# Substitutions in a minibinder against a Vibrio PAS domain-containing protein

The target is a PAS domain-containing protein from Vibrio.

Target sequence: MMNKEPNNQLPSLQEFLDSLDEHVWLKDLNGVYVLCNKAVEQAWNKKKSHIVGSTDEQLFGAELAQKFIEADQWVVDQKRPLVTDRCSQLTSNEQQHWYETSKSPVYSTDGHTLLGVLGMTRDISRYRQLENQLNLTTQIFNHSREGDVITDAQANIISVNVAFSVIT

Starting binder: MDLEILLAVLLQQFVRAMLEFVRRKREEDGGRSPEEAIEEFARTPEARRELDAMYEVLREYRRSRQ

Structure prediction before any mutation:
């Protein structure tokens, strides 16, 4: 039965990548971008035609590129399957966005030849917001416990708040 | 199994196969551009099967978020 009603065409690779919320990019061994998706174009405010074929230095200048190169070199040196890197990004659109980037070395099937570095970045602003709320709650709890230990340190004398002395 | 994790794994496998194909084509013909090799890879039966699998997972992921 030929039923093609739900989806008449298979998406191209680029169409699939552009449908993802994650930023996806790929660099070859020379640090040259080979592939990126729409989320990357939007995040970097640059066209794919400009990104593909360029290096970090050409796109971002020497200072920022050096940080990316050092991270890539670490991934290559450690030969580890996944490295997660957290970055904060301040945008000019009135909002701070927090991103988590993972970089992975891509090896040949036999595991012996490094082919490139795959980067995936996701927006973790909501997760970071929840984490901050948790940290604040913890700080309130800790201050409350410290507040139970309020004594005049030099008092010597005074007192006693003896229950505190026994506990600490 | 988290569908987001599965999708990431499938994408990594696709990228590995693609880069391996591109490397081989450039070793065979040093004048071939990476873009030409990627387009050629995308037409192979293997690449199409992997892309279909990723698309199927993405559709399931979107359905599960409704």

All structures and effects on binding described here are computed predictions, not measurements.

1. The starting binder, our first parent, receives R23F and Y55M. Its Arg23, on helix 1, lies against target Thr113 and Leu115, and its Tyr55, on helix 3, rests on target Pro11. The variant is expected to reduce affinity and is set aside. Binder Phe23 keeps Leu115 but loses Thr113, while binder Met55 holds Pro11 and adds target Phe16. Shorter reach at 23 or loss of the ring at 55 could be responsible.

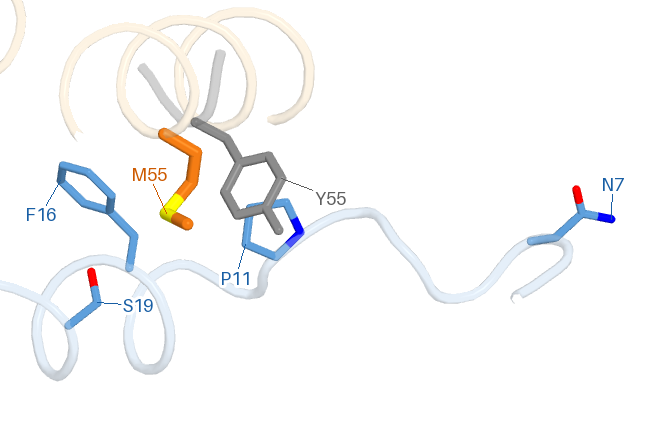
Y55M with target Pro11 and Phe16, showing the old side chain in gray, the new one in orange and target residues in blue. The close-ups each come from a single predicted structure, whose polar contacts are dashed; a bond that most other predictions lack is treated as absent in the text.

2. F14I and R62N alter binder Phe14, which touches target Leu13, and binder Arg62, which hydrogen-bonds to the backbone of target Ser19. Affinity is expected to fall, so the parent stays. Binder Ile14 still meets Leu13, but Asn62 finds no steady partner, and binder Leu58 and Arg23 lose target Leu20 and Leu115, respectively. Both replacements are smaller and may leave the interface less well filled.

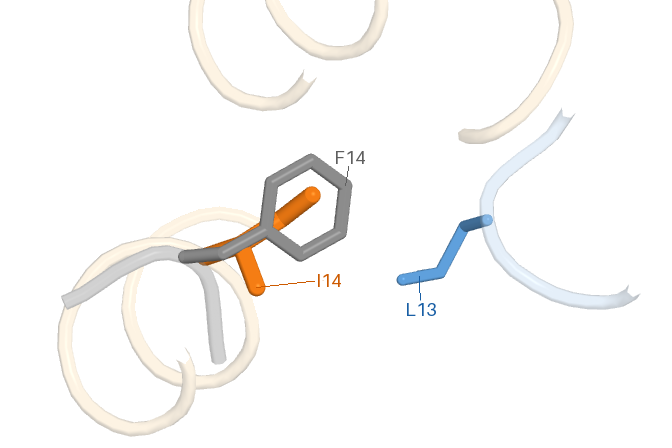
F14I beside target Leu13.

3. Next come Q12I and L58W. Binder Gln12 only grazes target Ser104, Pro105 and Leu118, while binder Leu58 sits against target Phe16 and Leu20. Together they are expected to reduce affinity, and neither is kept. Binder Ile12 touches target Met120, and Trp58 adds target Ser19 to the leucine's contacts, but binder Arg62 loses its hydrogen bond there. The bulky indole may crowd this end of the target helix.

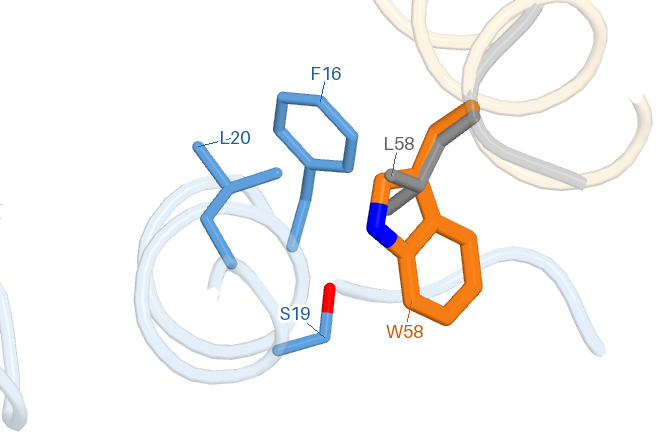
L58W with target Phe16, Ser19 and Leu20, the old binder laid onto the new pose.

4. I38N and L51N replace binder Ile38, a helix 2 residue that brushes target Val34, and binder Leu51, which contacts target Leu13. The expected loss of affinity is large, and the variant is dropped. It cannot be placed on the target with confidence. An amide is a poor partner for a leucine, and losing two hydrophobic side chains could also loosen the binder's own fold.

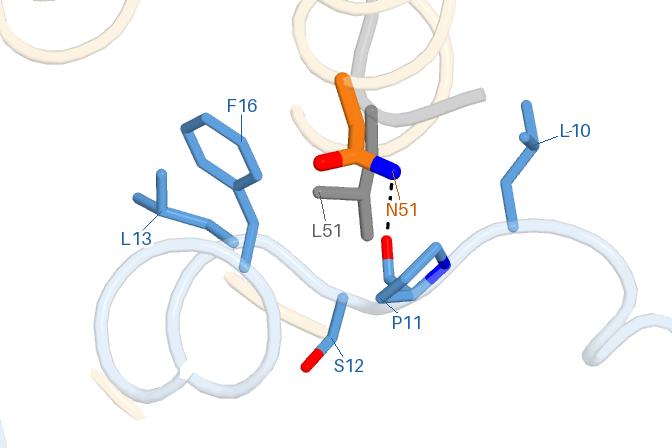
L51N near target Leu10, Pro11, Ser12, Leu13 and Phe16.

5. Q12H and Y55F revisit binder Gln12, at the fringe of the target strand around Pro105, and binder Tyr55, on target Pro11. This variant is expected to enhance affinity and becomes the parent. Binder His12 hydrogen-bonds to the Pro105 backbone and lies against target Val106 and Leu118. Binder Phe55 touches both Pro11 and target Phe16, and binder Arg65 gains a salt bridge with target Asp21. Histidine's flat, polar ring plausibly suits a strand offering both backbone and hydrophobic groups, while phenylalanine suits a nonpolar patch. The credit cannot be divided between them.

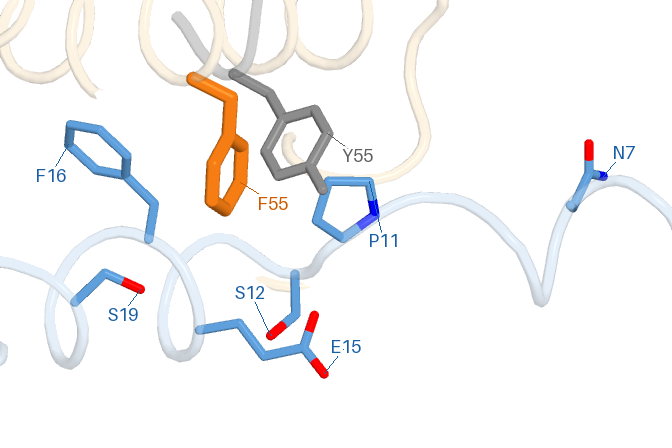
Y55F with target Pro11, Glu15 and Phe16.

6. R16S and A42G act on binder Arg16, which leans on target Tyr107 and hydrogen-bonds to its backbone, and binder Ala42, which has no steady target contact. Expected affinity is essentially unchanged, and the parent is retained. Binder Ser16 keeps the backbone bond without the packing, suggesting that a long, charged side chain is unnecessary here. Gly42 also stays clear of the target.

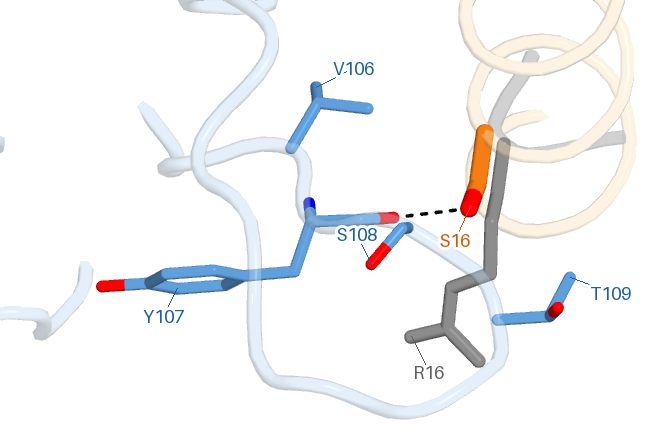
R16S beside target Val106, Tyr107, Ser108 and Thr109.

7. H12Y and F14L change two rings on binder helix 1: His12, which engages target Pro105, Val106 and Leu118, and Phe14, next to target Leu13. A reduction in affinity is expected, so both are discarded. Binder Tyr12 bonds to the backbones of target Pro105 and Tyr107 but leaves Leu118, while binder Arg16 loses its own Tyr107 bond. Binder Leu14 still touches Leu13. Tyrosine may be too large for its site, although both variants lacking Phe14 have now fared worse, so that ring may matter too.

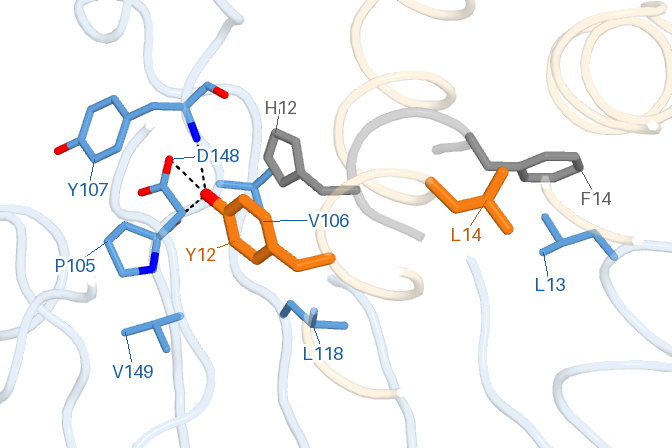
H12Y and F14L with target Leu13, Pro105, Val106, Tyr107 and Leu118.

8. E20D is paired with L51M. Binder Glu20 touches target Ser108 and hydrogen-bonds to both the backbone and side chain of target Thr109, while binder Leu51 lies against target Ser12 and Leu13. The pair is expected to reduce affinity and is not carried forward. Binder Asp20 and Met51 reproduce all of these interactions, so the contacts do not explain the result.

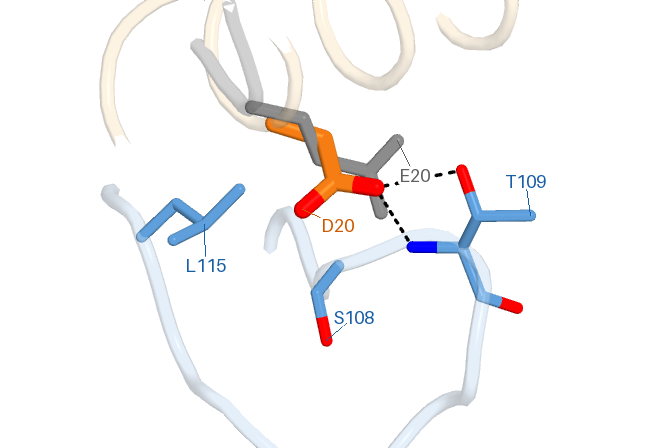
E20D with target Ser108, Thr109 and Leu115.

9. R48Q and A53R both fall on binder helix 3, where Arg48 touches target Leu10 and Ala53 has no steady target partner. They are expected to enhance affinity, making this variant the new parent. Binder Gln48 keeps Leu10, and Arg53 remains off the interface. The contacts offer no explanation, though moving a positive charge along the helix might act indirectly.

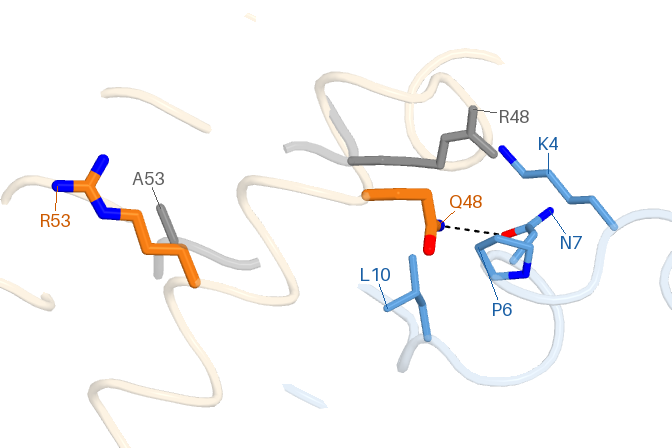
R48Q and A53R with target Lys4, Pro6, Asn7 and Leu10.

10. R16S returns, now with P34Q. In this parent, binder Arg16 touches target Val106 and bonds to the Tyr107 backbone, while binder Pro34 makes no steady target contact. Little change in affinity is expected, and the parent stands. Binder Ser16 again preserves the hydrogen bond, and binder Gln34 reaches target Val34. That added contact brings no evident net benefit.

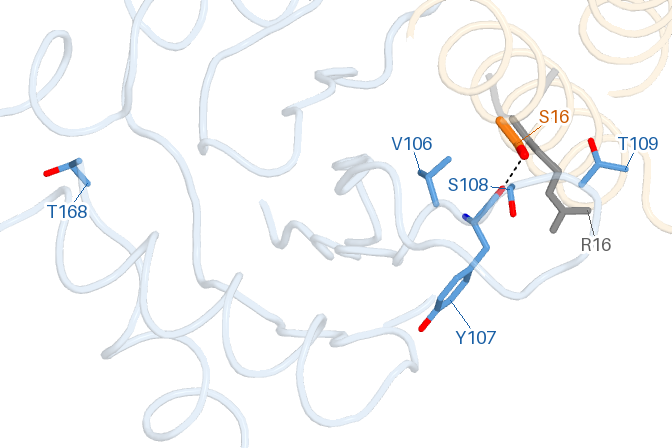
R16S near target Val106, Tyr107, Ser108 and Thr109.

11. L19I and P45L replace binder Leu19, nestled among target Leu26, Val106 and Leu115, and binder Pro45, which has no steady contact with the target. The variant is expected to reduce affinity and is rejected. Binder Ile19 loses Val106, and Leu45 gains no partner. Isoleucine branches closer to the backbone than leucine and may fit this hollow less well, though removing the proline could also affect the start of helix 3.

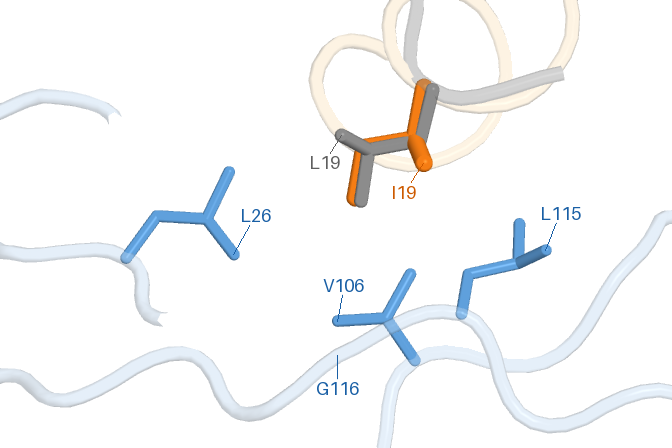
L19I among target Leu26, Val106, Leu115 and Gly116.

12. E20S and E39D alter binder Glu20, which grips the target's Ser108–Thr109 loop, and binder Glu39, which lacks a steady target partner. Affinity is expected to stay about level, leaving the parent in place. Binder Ser20 keeps the Thr109 backbone bond but loses the side-chain bond and Ser108; Asp39 stays off the target. Binder Arg16 leaves target Val106 and bonds to the loop's backbone, which may compensate. A negative charge at 20 therefore seems dispensable.

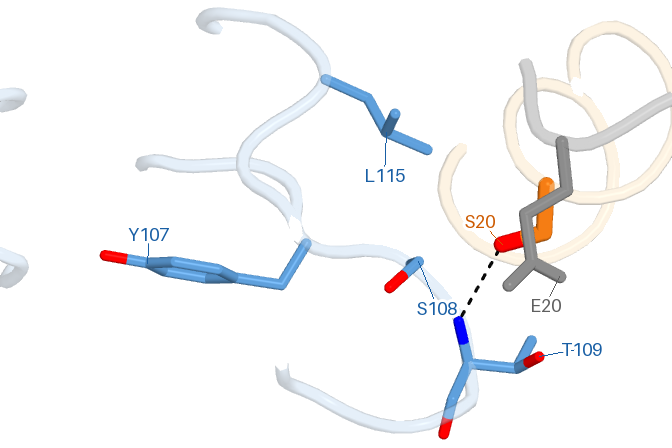
E20S with target Tyr107, Ser108, Thr109 and Leu115.

13. R16K and D52I change binder Arg16, at target Val106 and the Tyr107 backbone, and binder Asp52, beside target Leu10. The expected effect on affinity is neutral, and neither is adopted. Binder Lys16 rests against Val106 and Tyr107 without the hydrogen bond. Binder Ile52 shifts to target Pro11, which binder Gln48 and Leu51 now also reach. This stretch near the target's N-terminus appears to accept more than one arrangement.

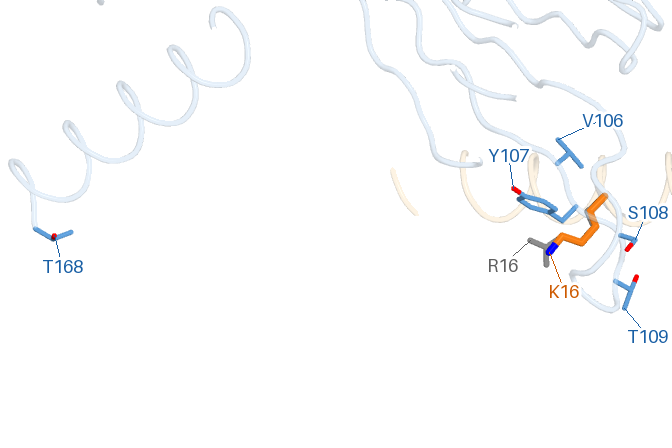
R16K with target Val106, Tyr107, Ser108 and Thr109.

14. H12N and R43N replace binder His12, which in this parent lies on target Val106 and Leu118, and binder Arg43, which skims target Lys4. Reduced affinity is expected, so the parent is unchanged. Binder Asn12 retains only Leu118, and Asn43 just brushes target Leu10. Since position 43 is peripheral, the likelier cause is that a small amide covers the strand less well than histidine's ring.

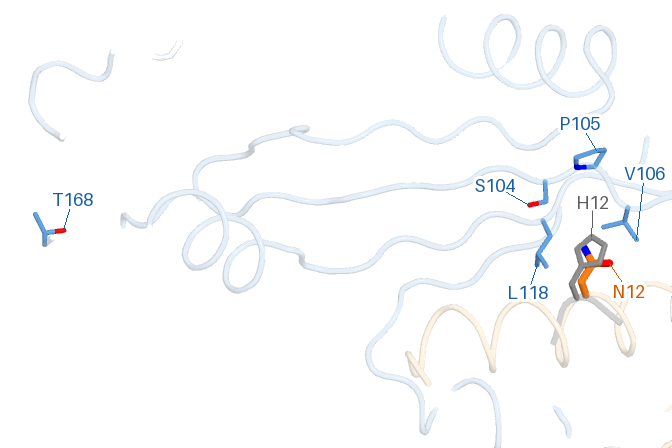
H12N with target Ser104, Pro105, Val106 and Leu118.

15. D52W and M54L modify binder Asp52, next to target Leu10, and binder Met54, against target Phe16. No appreciable change in affinity is expected, and the parent remains. Like isoleucine before it, binder Trp52 contacts target Pro11 instead, while Leu54 keeps Phe16. Position 52 seems to have room for bulk without rewarding it, and either aliphatic residue appears adequate at 54.

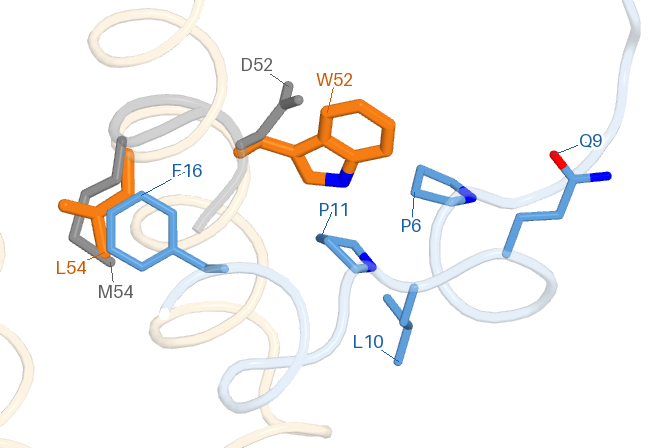
D52W and M54L with target Leu10, Pro11 and Phe16.

16. E20N is combined with L51M, again changing binder Glu20 at the target's Ser108–Thr109 loop and binder Leu51 at target Ser12 and Leu13. This variant is expected to reduce affinity sharply and is abandoned. Binder Asn20 keeps the loop contacts and adds a bond to the target Tyr107 backbone, and Met51 keeps its partners. However, binder Leu11 loses target Met120, and binder Gln48 loses target Leu10. Extra hydrogen bonds may not repay lost packing. L51M recurs in two weaker variants, which makes it a suspect, but it is never tested alone.

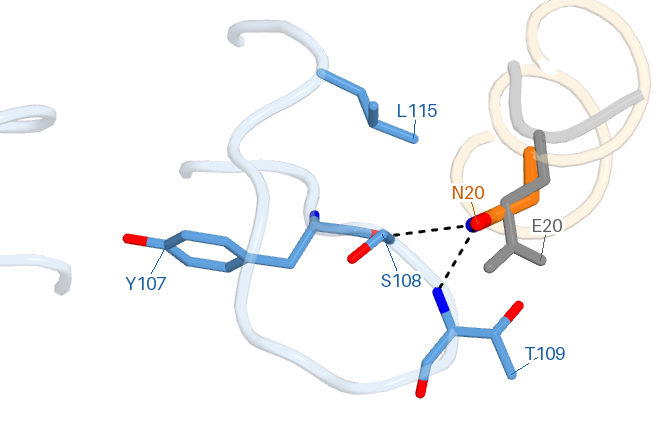
E20N beside target Tyr107, Ser108, Thr109 and Leu115.

17. A8H and R62M replace binder Ala8, which touches target Met120, and binder Arg62, with its bond to the target Ser19 backbone. Expected affinity is much the same, so the parent is kept. Binder His8 retains Met120 and hydrogen-bonds to target Glu22, whereas Met62 has no steady partner. The gain and loss may cancel, or both may be minor.

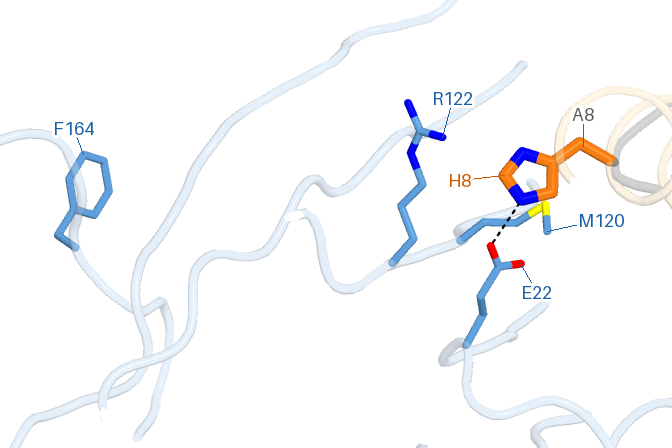
A8H with target Glu22, Met120, Arg122 and Phe164.

18. L11H and E20R alter binder Leu11, set among target Leu17, Val24 and Met120, and binder Glu20 at the Thr109 loop of the target. A steep drop in affinity is expected, and the variant goes no further. No reliable binding arrangement emerges. Burying a polar ring among hydrophobic side chains is a plausible cause, although a long, positive arginine at the loop may contribute.

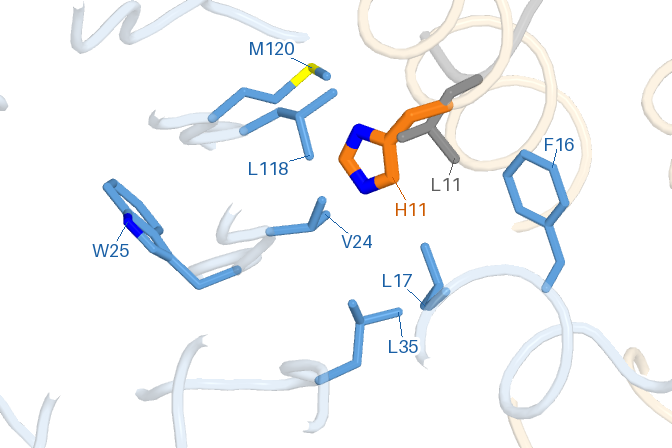
L11H with target Leu17, Val24 and Met120, the variant laid onto the parent's pose.

19. R16I and R62Q replace two binder arginines that bond to the target backbone: Arg16 at Tyr107, where it also touches Val106, and Arg62 at Ser19. The variant is expected to leave affinity about the same and does not displace the parent. Binder Ile16 lies against target Val106 and Ser108, and Gln62 only grazes Ser19. Neither hydrogen bond appears essential, although new contacts from binder Gln48 and Leu51 to target Pro11 may offset their loss.

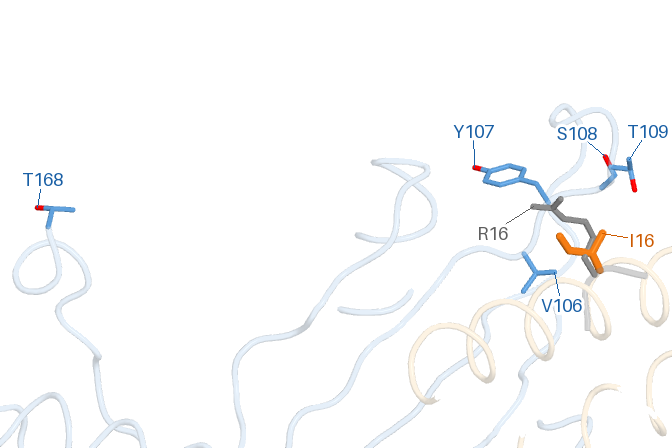
R16I with target Val106, Tyr107, Ser108 and Thr109.

The best design overall is variant 9, which carries Q12H, R48Q, A53R and Y55F. It is expected to have higher affinity than the starting binder, and its interface is predicted with confidence.

Final binder: MDLEILLAVLLHQFVRAMLEFVRRKREEDGGRSPEEAIEEFARTPEAQRELDRMFEVLREYRRSRQ

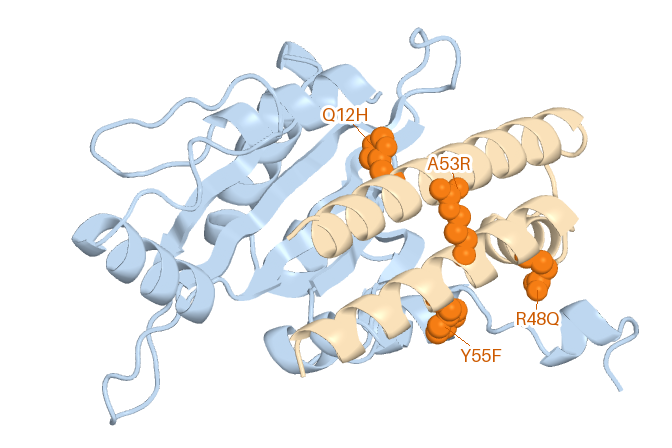
The whole final complex, with the target in pale blue, the binder in pale orange and side chains that differ from the start as orange spheres.

For this target, the predictions favor a well-fitted hydrophobic interface with a polar rim. Because substitutions came in pairs, preferences at single positions are inferences. On binder helix 1, Leu11, Val15 and Leu19 cover the target sheet at Val24, Leu26, Val106, Leu115 and Met120. Leucine is favored at 11 and 19, and histidine at 12, where its ring lies across target Val106 and Leu118. The target's N-terminal helix calls for nonpolar partners: binder Phe14 and Leu51 at Leu13, and binder Leu7, Met54, Phe55 and Leu58 around Phe16. Binder Gln48 and Arg53 are favored as a pair, for reasons the contacts leave open.

At the rim, binder position 20 meets the target's Thr109 loop and accepts glutamate or serine, while positions 16, 52 and 62 tolerate varied side chains. The predictions argue against polar residues at binder positions 11 and 51, and suggest caution with methionine at 51, tryptophan at 58, isoleucine at 19, or any replacement for His12 or Phe14. They favor preserving hydrophobic fit over adding hydrogen bonds at the edge.